Biochemist: The target is a secreted protein from Pseudomonadota: MKQVVLATTFIVASSSIYAQTETEVVKPAPTVSTQAQSKFFDAINQHCGQSYQGEVTVDTPASGGFSGDLIMHVRKCSDQRIEIPFHVGDDHSRTWILTQTGSGISLKHDHRQPDGNYDQLTMYGGHTEDAGYASAQSFPVDAYSQELFIELGVPQSNTNIWQMYIHEETFTYRLIREGREFRVDFDLTEPVETPVTPWGYAD

The starting nanobody, numbered sequentially like the target, is: QVQLVESGGGLVQSGDSLRLSCTASGRNFNIYFMGWYRQAPGKRRELVADITLGGSSTYADSVKGRFTISRDNTKDTVYLQMNSLKPEDTAVYYCNALLLELLISYWGKGTQVTVSS

Predicted starting complex, target first:
Amino acid sequence: MKQVVLATTFIVASSSIYAQTETEVVKPAPTVSTQAQSKFFDAINQHCGQSYQGEVTVDTPASGGFSGDLIMHVRKCSDQRIEIPFHVGDDHSRTWILTQTGSGISLKHDHRQPDGNYDQLTMYGGHTEDAGYASAQSFPVDAYSQELFIELGVPQSNTNIWQMYIHEETFTYRLIREGREFRVDFDLTEPVETPVTPWGYAD
Amino acid sequence: QVQLVESGGGLVQSGDSLRLSCTASGRNFNIYFMGWYRQAPGKRRELVADITLGGSSTYADSVKGRFTISRDNTKDTVYLQMNSLKPEDTAVYYCNALLLELLISYWGKGTQVTVSS
């Protein structure tokens, strides 16, 4: 029994060490978005699950390419991310992705081929550079997108500013640059049937 | 940059057919919506037909059943088959390439179609 005393001492030492090492819970990094940006995000989140029909209200110079129904679907929502498919007739290639970042809000365009693969022109967009308003945010083109546009031979888009407005009865998607304005207004008072799953996404 | 060259226009009789072609040069033809527009004297330019990346086509009511748009991405070419032509189809026909994602549009110089009665 002389060796049992040594074993007891060993166990006590081990138990004391483990009992004193607490695992600290790592707190999430704080978001630094403004109150206006948080309210903007929350206002869109209130529409989660809903689909709305839109109308092109500005297209200068006229493109003529928007035929068929224009439908937004506030499809997937969280405190930090909103996914909004934008359907143009049977073209289900586009999803707007809003993300609350460490410094504001990012807008990305997820653009897919009919088989669900990524398009060459995908995940382009902008990031807020000011506080904006609870009802309106601007997303000047980001550096990733500018490099992509140069690579794809469309550098005139390197001055793009995307904008999104959220009001009680209307959601707006707007694109501007020198010599170009495009605007779609969606009627939030009249929900419509949810479209098919956007290309590259699963239910 | 994309450059568009139309061909296939001409003078025809009522009831005839024509096939317009628009060949694109430049980068990435396959990322563009392609369309045909027309402008008659004293009128605004109007959409005739367009074709999406997914292959869906839209037609003006005045040409439905008579005109067919198609594209061949291996030849960087869009076509407009025009059947049962009428005098009111007389116009300059323009090819358009649209990158809808960025609202970038290119226009051809046009090709004249004249349909006599």
């Amino acid at each position: 029994m002389k060796q049992v005393v040594l074993a007891t001492t060993f166990i006590v030492a081990s138990s004391s060490i483990y009992a004193q090492t607490e695992t600290e819970v790592v707190k999430p990094a704080p978001t630094v978005s403004t109150q206006a940006q948080s309210k903007f995000f929350d206002a869109i989140n209130q529409h989660c699950g809903q689909s709305y029909q839109g109308e092109v209200t500005v297209d200068t110079p006229a493109s003529g390419g928007f035929s068929g129904d224009l439908i937004m679907h506030v499809r997937k929502c969280s405190d930090q991310r909103i996914e909004i498919p934008f359907h143009v007739g049977d073209d289900h290639s586009r999803t707007w992705i809003l993300t609350q970042t460490g410094s504001g809000i990012s807008l990305k365009h997820d653009h897919r081929q009919p088989d669900g693969n990524y398009d060459q022109l995908t995940m382009y967009g902008g990031h807020t550079e000011d506080a904006g308003y609870a009802s309106a945010q601007s997303f000047p083109v980001d550096a990733y997108s500018q490099e992509l546009f140069i690579e794809l031979g469309v550098p005139q888009s390197n001055t793009n500013i995307w904008q999104m407005y959220i009001h009680e009865e209307t959601f707006t998607y707007r694109l501007i640059r020198e010599g170009r304005e495009f605007r779609v207004d969606f009627d939030l008072t009249e929900p419509v049937e949810t479209p098919v799953t956007p290309w590259g996404y699963a239910d | 940059q994309v450059q568009l060259v139309e061909s296939g226009g001409g003078l025809v009789q009522s009831g005839d057919s024509l096939r317009l072609s628009c060949t694109a040069s430049g980068r990435n033809f396959n990322i563009y919506f392609m369309g045909w527009y027309r402008q008659a004297p004293g009128k605004r330019r109007e959409l005739v037909a367009d074709i999406t990346l997914g292959g869906s086509s839209t037609y003006a009511d005045s040409v439905k059943g008579r005109f067919t748009i198609s594209r061949d991405n291996t030849k960087d070419t869009v076509y407009l088959q025009m059947n049962s032509l009428k005098p009111e189809d007389t116009a300059v026909y323009y090819c358009n390439a649209l990158l809808l994602e960025l609202l970038i549009s290119y226009w051809g110089k046009g090709t004249q179609v004249t349909v006599s009665s």

Structural biologist: Every structure and outcome here reflects how a prediction model sees the interface, and none is a laboratory measurement.

Biochemist: The first variant replaces S with V at position 56, in the binder's CDR2, where the serine grazes target D90. How does it fare?

Structural biologist: It ranks better and becomes the incumbent. Valine makes no lasting contact with the target, so the contacts don't explain the gain.

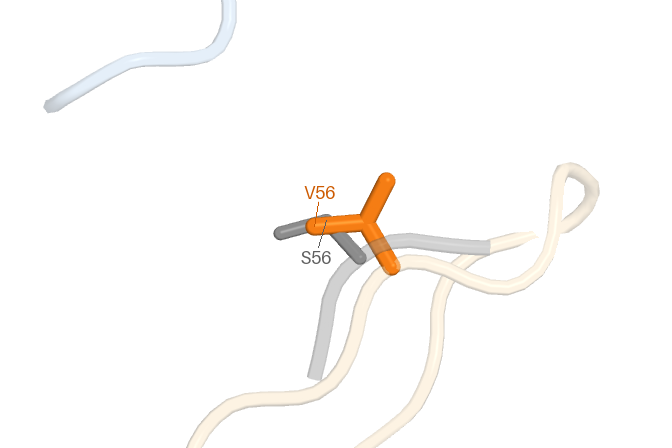
S to V at position 56, with the old side chain gray and the new orange; target residues, blue in close-ups, are too distant to appear. Each close-up shows one of several predicted models, with close polar atoms joined by dashes; some don't hold up in repeat predictions, and the text doesn't count them.

Biochemist: In CDR3, take L to V at position 98, L to Q at 100 and I to S at 104. The old residues respectively brush target S63 and G65, rest on G65 and F66, and lie against V154 and Q156.

Structural biologist: That is much less likely to bind, by the model. V98 loses contact. Q100 keeps its packing and hydrogen-bonds to target R94 and the G65 backbone, while S104 bonds to target Q156 and R177. These bonds may not repay the loss of hydrophobic surface.

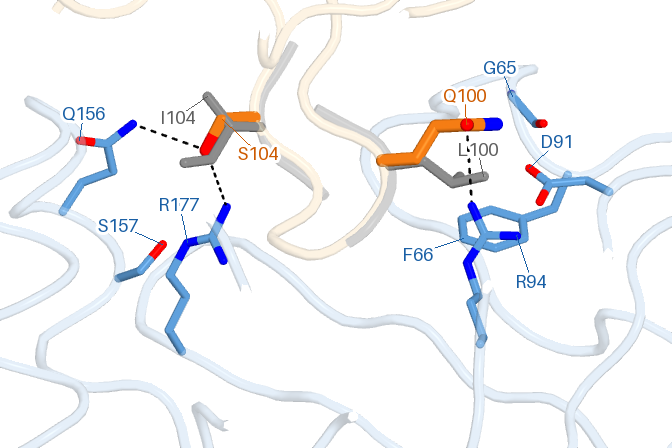
L to Q at 100 and I to S at 104, near target F66, R94, Q156 and R177.

Biochemist: What about L to T at position 103 with S to K at 105? The leucine sits against target F66, L175, R180 and F182, its backbone bonding to R177 and R180; the serine skims R180.

Structural biologist: It ranks far worse, with no reliable pose. Threonine may be too small and polar for that pocket, or lysine may be repelled by the arginines.

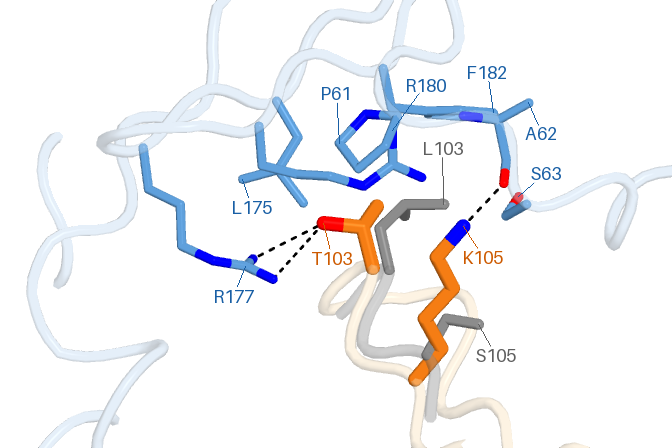
L to T at 103 and S to K at 105, with target L175, R180 and F182.

Biochemist: Next come E to P at position 101 and Y to E at 106. The glutamate forms a salt bridge with target R94, hydrogen-bonds to H111 and packs against H111 and L121. The tyrosine bonds to target Q156.

Structural biologist: The pair is predicted to be harmful. Proline keeps the packing but not the polar links, and E106 has no stable partner. Losing those links probably costs the design.

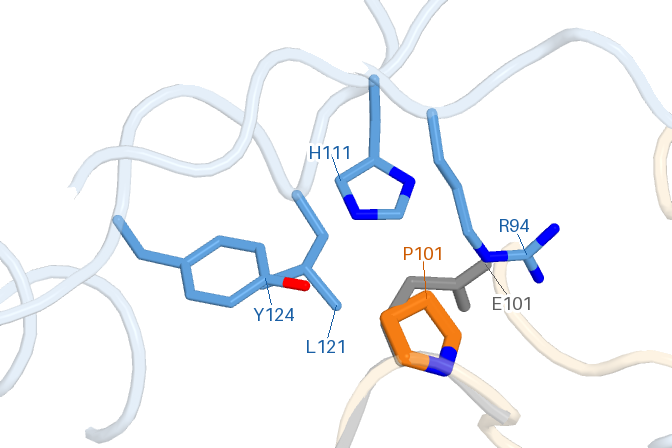
E to P at 101, beside target R94, H111 and L121.

Biochemist: And I to V at position 104 with S to Q at 105? The isoleucine touches target V154 and Q156, and the serine only just reaches R180.

Structural biologist: This variant is more likely to bind, by the model, and both replacements stay. V104 keeps only target Q156, but Q105 bonds to the backbone of target A62 and lies against S63. The longer reach may outweigh some lost packing, including part of binder L102's.

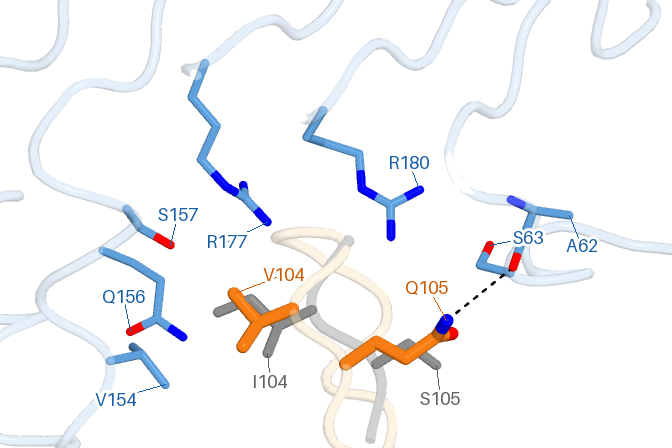
I to V at 104 and S to Q at 105, with target A62, S63 and Q156.

Biochemist: Now L to H at position 98, which currently rests on target S63, and E to L at 101, the partner of target R94 and H111.

Structural biologist: Together they are predicted to be very harmful. H98 just grazes target G65, and L101 turns to target F66, F86 and R94. Binder Y106 also loses its hydrogen bond. Hydrophobic contact seems a poor substitute for the charge pair.

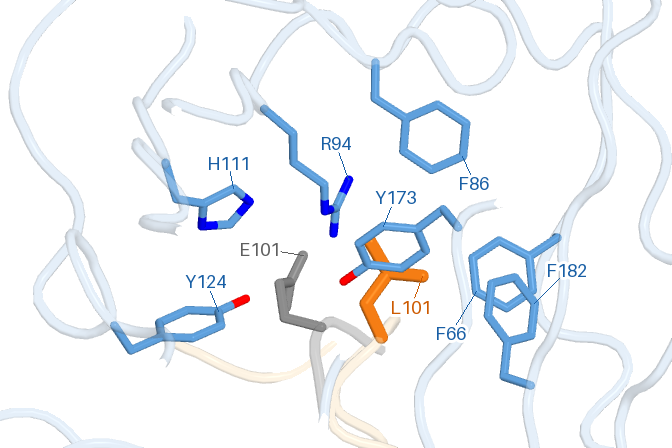
E to L at 101, among target F66, F86, R94 and H111.

Biochemist: Consider R to H at position 27 in CDR1, L to E at 102 and Y to H at 106. The arginine bonds to the backbone of target E151, and the tyrosine to Q156. The leucine nestles among target L121, Y124 and F149, its backbone bonded to R177.

Structural biologist: It ranks far below the incumbent, and the model cannot place it confidently. Burying a charge at 102 is a plausible cause, though the other replacements may contribute.

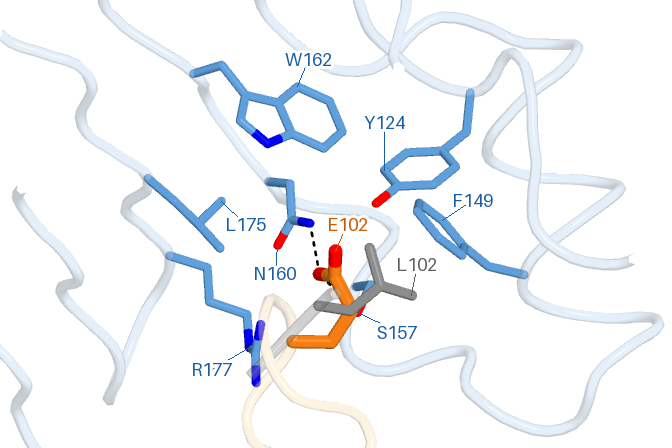
L to E at 102, with target Y124, F149 and R177.

Biochemist: How about I to L at position 31, where CDR1 brushes target Q120, and L to V at 100, which covers target G65 and F66?

Structural biologist: The pair is predicted to be helpful and is carried forward. L31 packs against target L152, V100 retains F66, and binder N30 gains a hydrogen bond to target Q120. CDR1 may be better seated, but neither replacement is isolated.

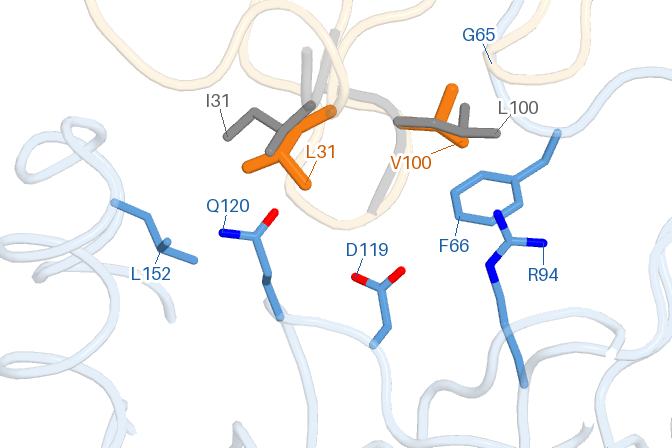
I to L at 31 and L to V at 100, near target F66, Q120 and L152.

Biochemist: Then G to L at position 54, T to R at 58 and L to I at 103. The two CDR2 residues have no regular partner, while L103 packs against target F66, R180 and F182.

Structural biologist: The set is predicted to be harmless but no improvement, so the incumbent stands. L54 reaches target P114, R58 bonds to target S67, and I103 preserves leucine's contacts. Added contacts do not guarantee a gain.

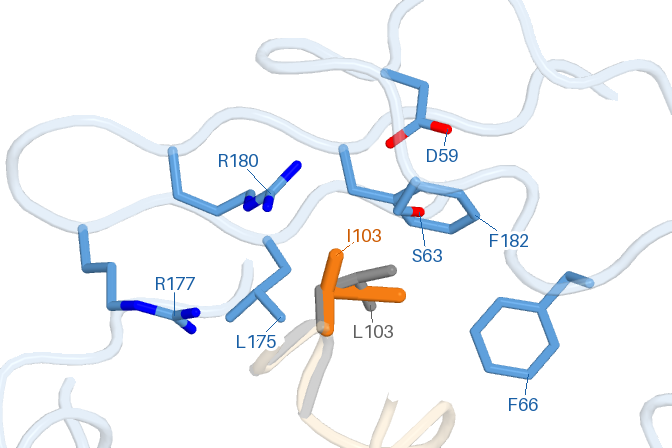
L to I at 103, with target F66, R180 and F182.

Biochemist: What of L to F at position 102, amid target L121, Y124 and F149, with V to P at 104, against target Q156?

Structural biologist: By the model, binding is far less likely, and no dependable pose emerges. The ring may crowd the pocket, or proline may distort the neighboring backbone that bonds to target R177.

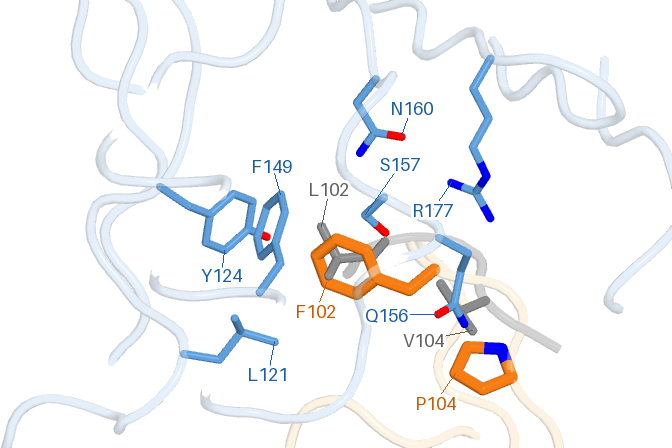
L to F at 102 and V to P at 104, near target Y124, F149 and Q156.

Biochemist: Suppose G to L at position 54 and L to I at 103 come with L to S at 53. Neither CDR2 residue holds the target, and L103 still occupies the pocket at target F66 and F182.

Structural biologist: That ranks better and is the new incumbent. L54 lies against target P114 and W199, and I103 adds target L175 while losing the backbone bond to R180. S53 makes no steady contact. Compared with the earlier trio, having S53 or keeping T58 matters, perhaps by letting L54 reach the tryptophan.

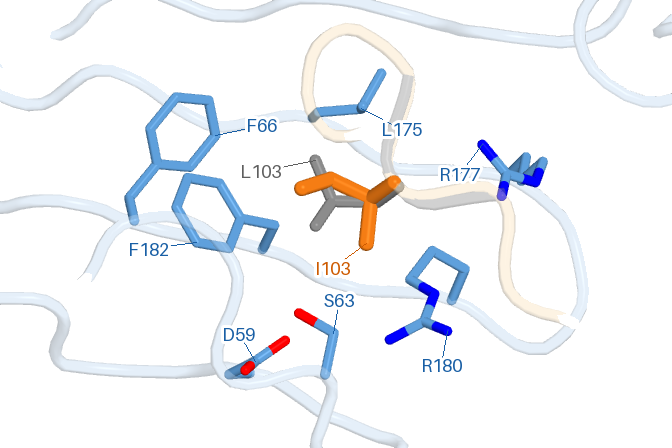
L to I at 103, beside target F66, L175 and F182.

Biochemist: What does L to P at position 31 do alone? The leucine now touches target Q120 and L152.

Structural biologist: It ranks worse. Proline loses that packing, and binder R27, N28 and N30 lose their bonds to target E151, L152 and Q120, although R27 picks up G153. L31 thus appears to help position the whole loop.

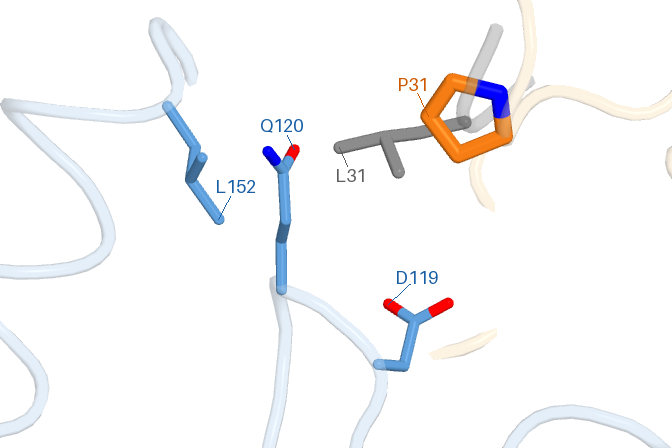
L to P at 31, with target D119, Q120 and L152.

Biochemist: Next is R to Y at position 27 with V to I at 100. The arginine bonds to the backbone of target I150 and E151; the valine sits on target F66.

Structural biologist: The model makes this less likely to bind. I100 keeps target F66 and adds G65, but Y27 finds no stable contact. Losing arginine's hydrogen-bond donors is the likelier cause.

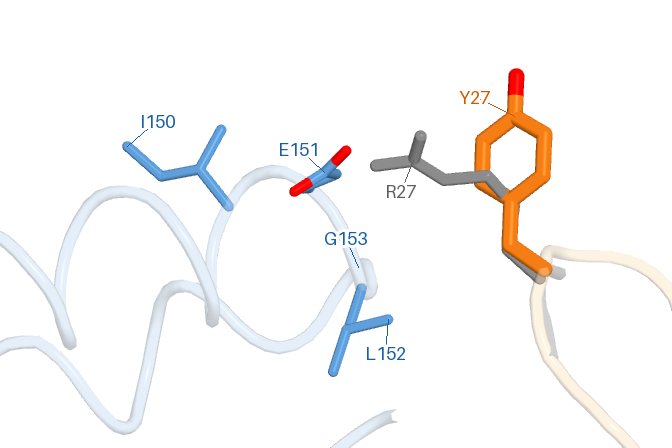
R to Y at 27, near target I150, E151 and L152.

Biochemist: And L to Q at position 102, in the pocket of target L121, Y124 and F149, with Y to F at 106, which bonds to target Q156?

Structural biologist: The prediction is that they do great harm. Q102 keeps target F149 and bonds to S157 and N160, but leaves L121 and Y124. F106, lacking the hydroxyl, only brushes target Q156. Polar bonds apparently cannot replace leucine's fit.

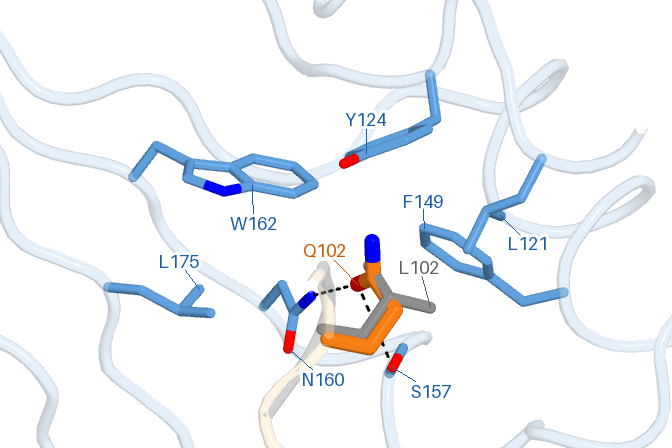
L to Q at 102, with target F149, S157 and N160.

Biochemist: Take L to M at position 99, which rests on target L121 and V154, plus L to P at 102, from that same pocket.

Structural biologist: It ranks far worse and docks differently. M99 moves to target S63, and P102 to target F66, L175 and F182, where binder I103 normally sits. Proline cannot donate a backbone hydrogen bond, which may help shift CDR3.

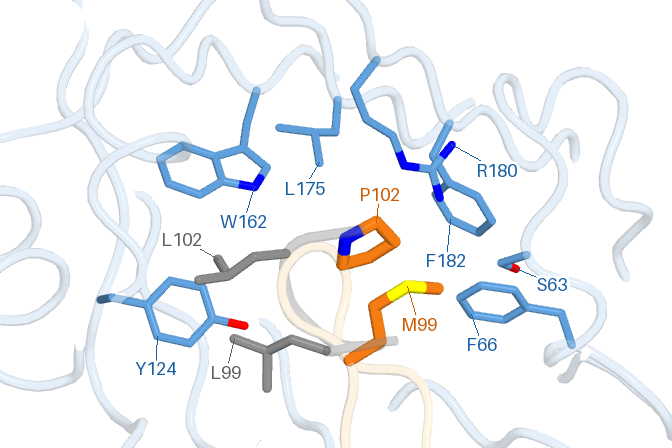
L to M at 99 and L to P at 102, with target S63, F66 and F182.

Biochemist: What about N to S at position 30, which bonds to target Q120, and S to P at 57, a CDR2 residue without a partner?

Structural biologist: It ranks about level, and the incumbent stays. S30 only skims target Q120 and P57 makes no lasting contact, so that hydrogen bond looks dispensable.

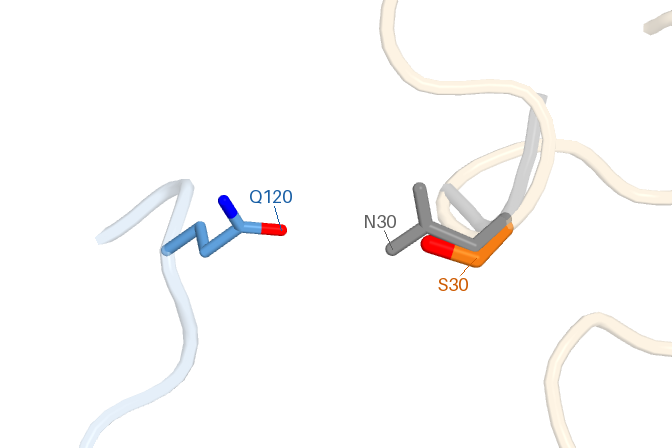
N to S at 30, beside target Q120.

Biochemist: Now Y to S at position 32, L to G at 54 and I to F at 103. The tyrosine grazes target V154, the leucine covers P114 and W199, and the isoleucine meets F66, L175, R180 and F182.

Structural biologist: This variant is much less likely to bind, by the model. F103 keeps the pocket contacts, but S32 and G54 have none. CDR1 trades its bonds to target E151, L152 and Q120 for packing by binder F29 and F33. That rearrangement and the lost CDR2 contact could both matter, so phenylalanine cannot be singled out.

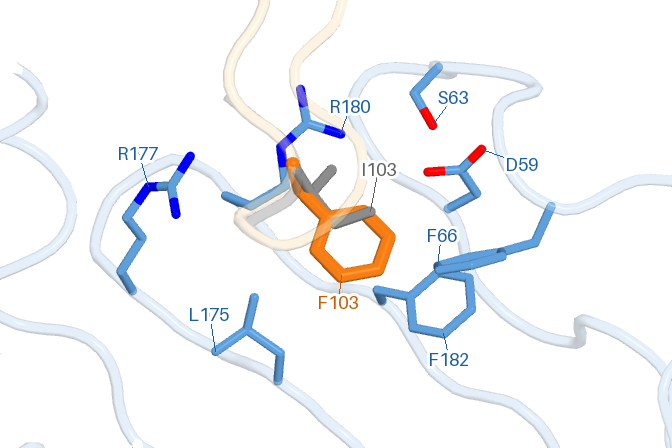
I to F at 103, among target F66, L175, R180 and F182.

Biochemist: And R to N at position 27 with E to L at 101? The arginine holds the backbone of target I150 and E151, and the glutamate pairs with target R94 and H111.

Structural biologist: The combination is predicted to be harmful. N27 loses contact, probably being too short. L101 packs against target R94, H111 and L121 and makes a backbone bond to Y124, but again cannot supply the salt bridge.

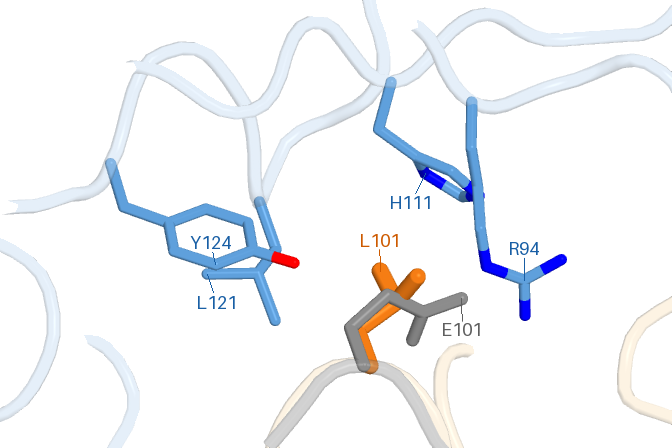
E to L at 101, with target R94, H111, L121 and Y124.

Biochemist: Which design is best overall?

Structural biologist: The incumbent, carrying L31, S53, L54, V56, V100, I103, V104 and Q105. It ranks far better than the start, with a confidently predicted interface: QVQLVESGGGLVQSGDSLRLSCTASGRNFNLYFMGWYRQAPGKRRELVADITSLGVSTYADSVKGRFTISRDNTKDTVYLQMNSLKPEDTAVYYCNALLVELIVQYWGKGTQVTVSS

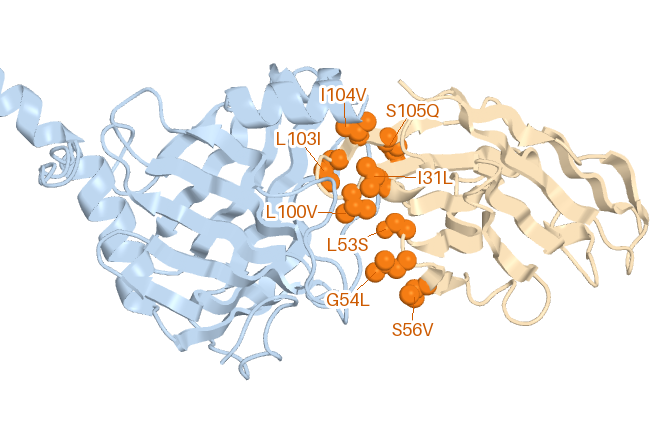
The final complex, target pale blue and binder pale orange, with side chains that differ from the start as orange spheres.

Biochemist: So what does this target want from a binder?

Structural biologist: The predictions favor a largely hydrophobic CDR3 with a well-placed charge. Binder E101 pairs with target R94 and H111. Leucine at 102 fits against target L121, Y124 and F149, and leucine or isoleucine at 103 against F66, L175 and F182, with both positions' backbones bonding to R177. Around them, the favored design has aliphatic residues at 98 to 100 and 104, and hydrogen-bonding Q105 and Y106.

Outside CDR3, the predictions favor binder R27 on the backbone of target I150 and E151, L31 against target L152, and L54 against target P114 and W199. Positions 30 and 57 look tolerant.

They disfavor proline at 31, any tested replacement of R27, E101 or L102, and trading hydrophobic CDR3 packing for polar contacts. Only the replacements at 56 and the proline at 31 come alone, so the other preferences are inferred from combinations.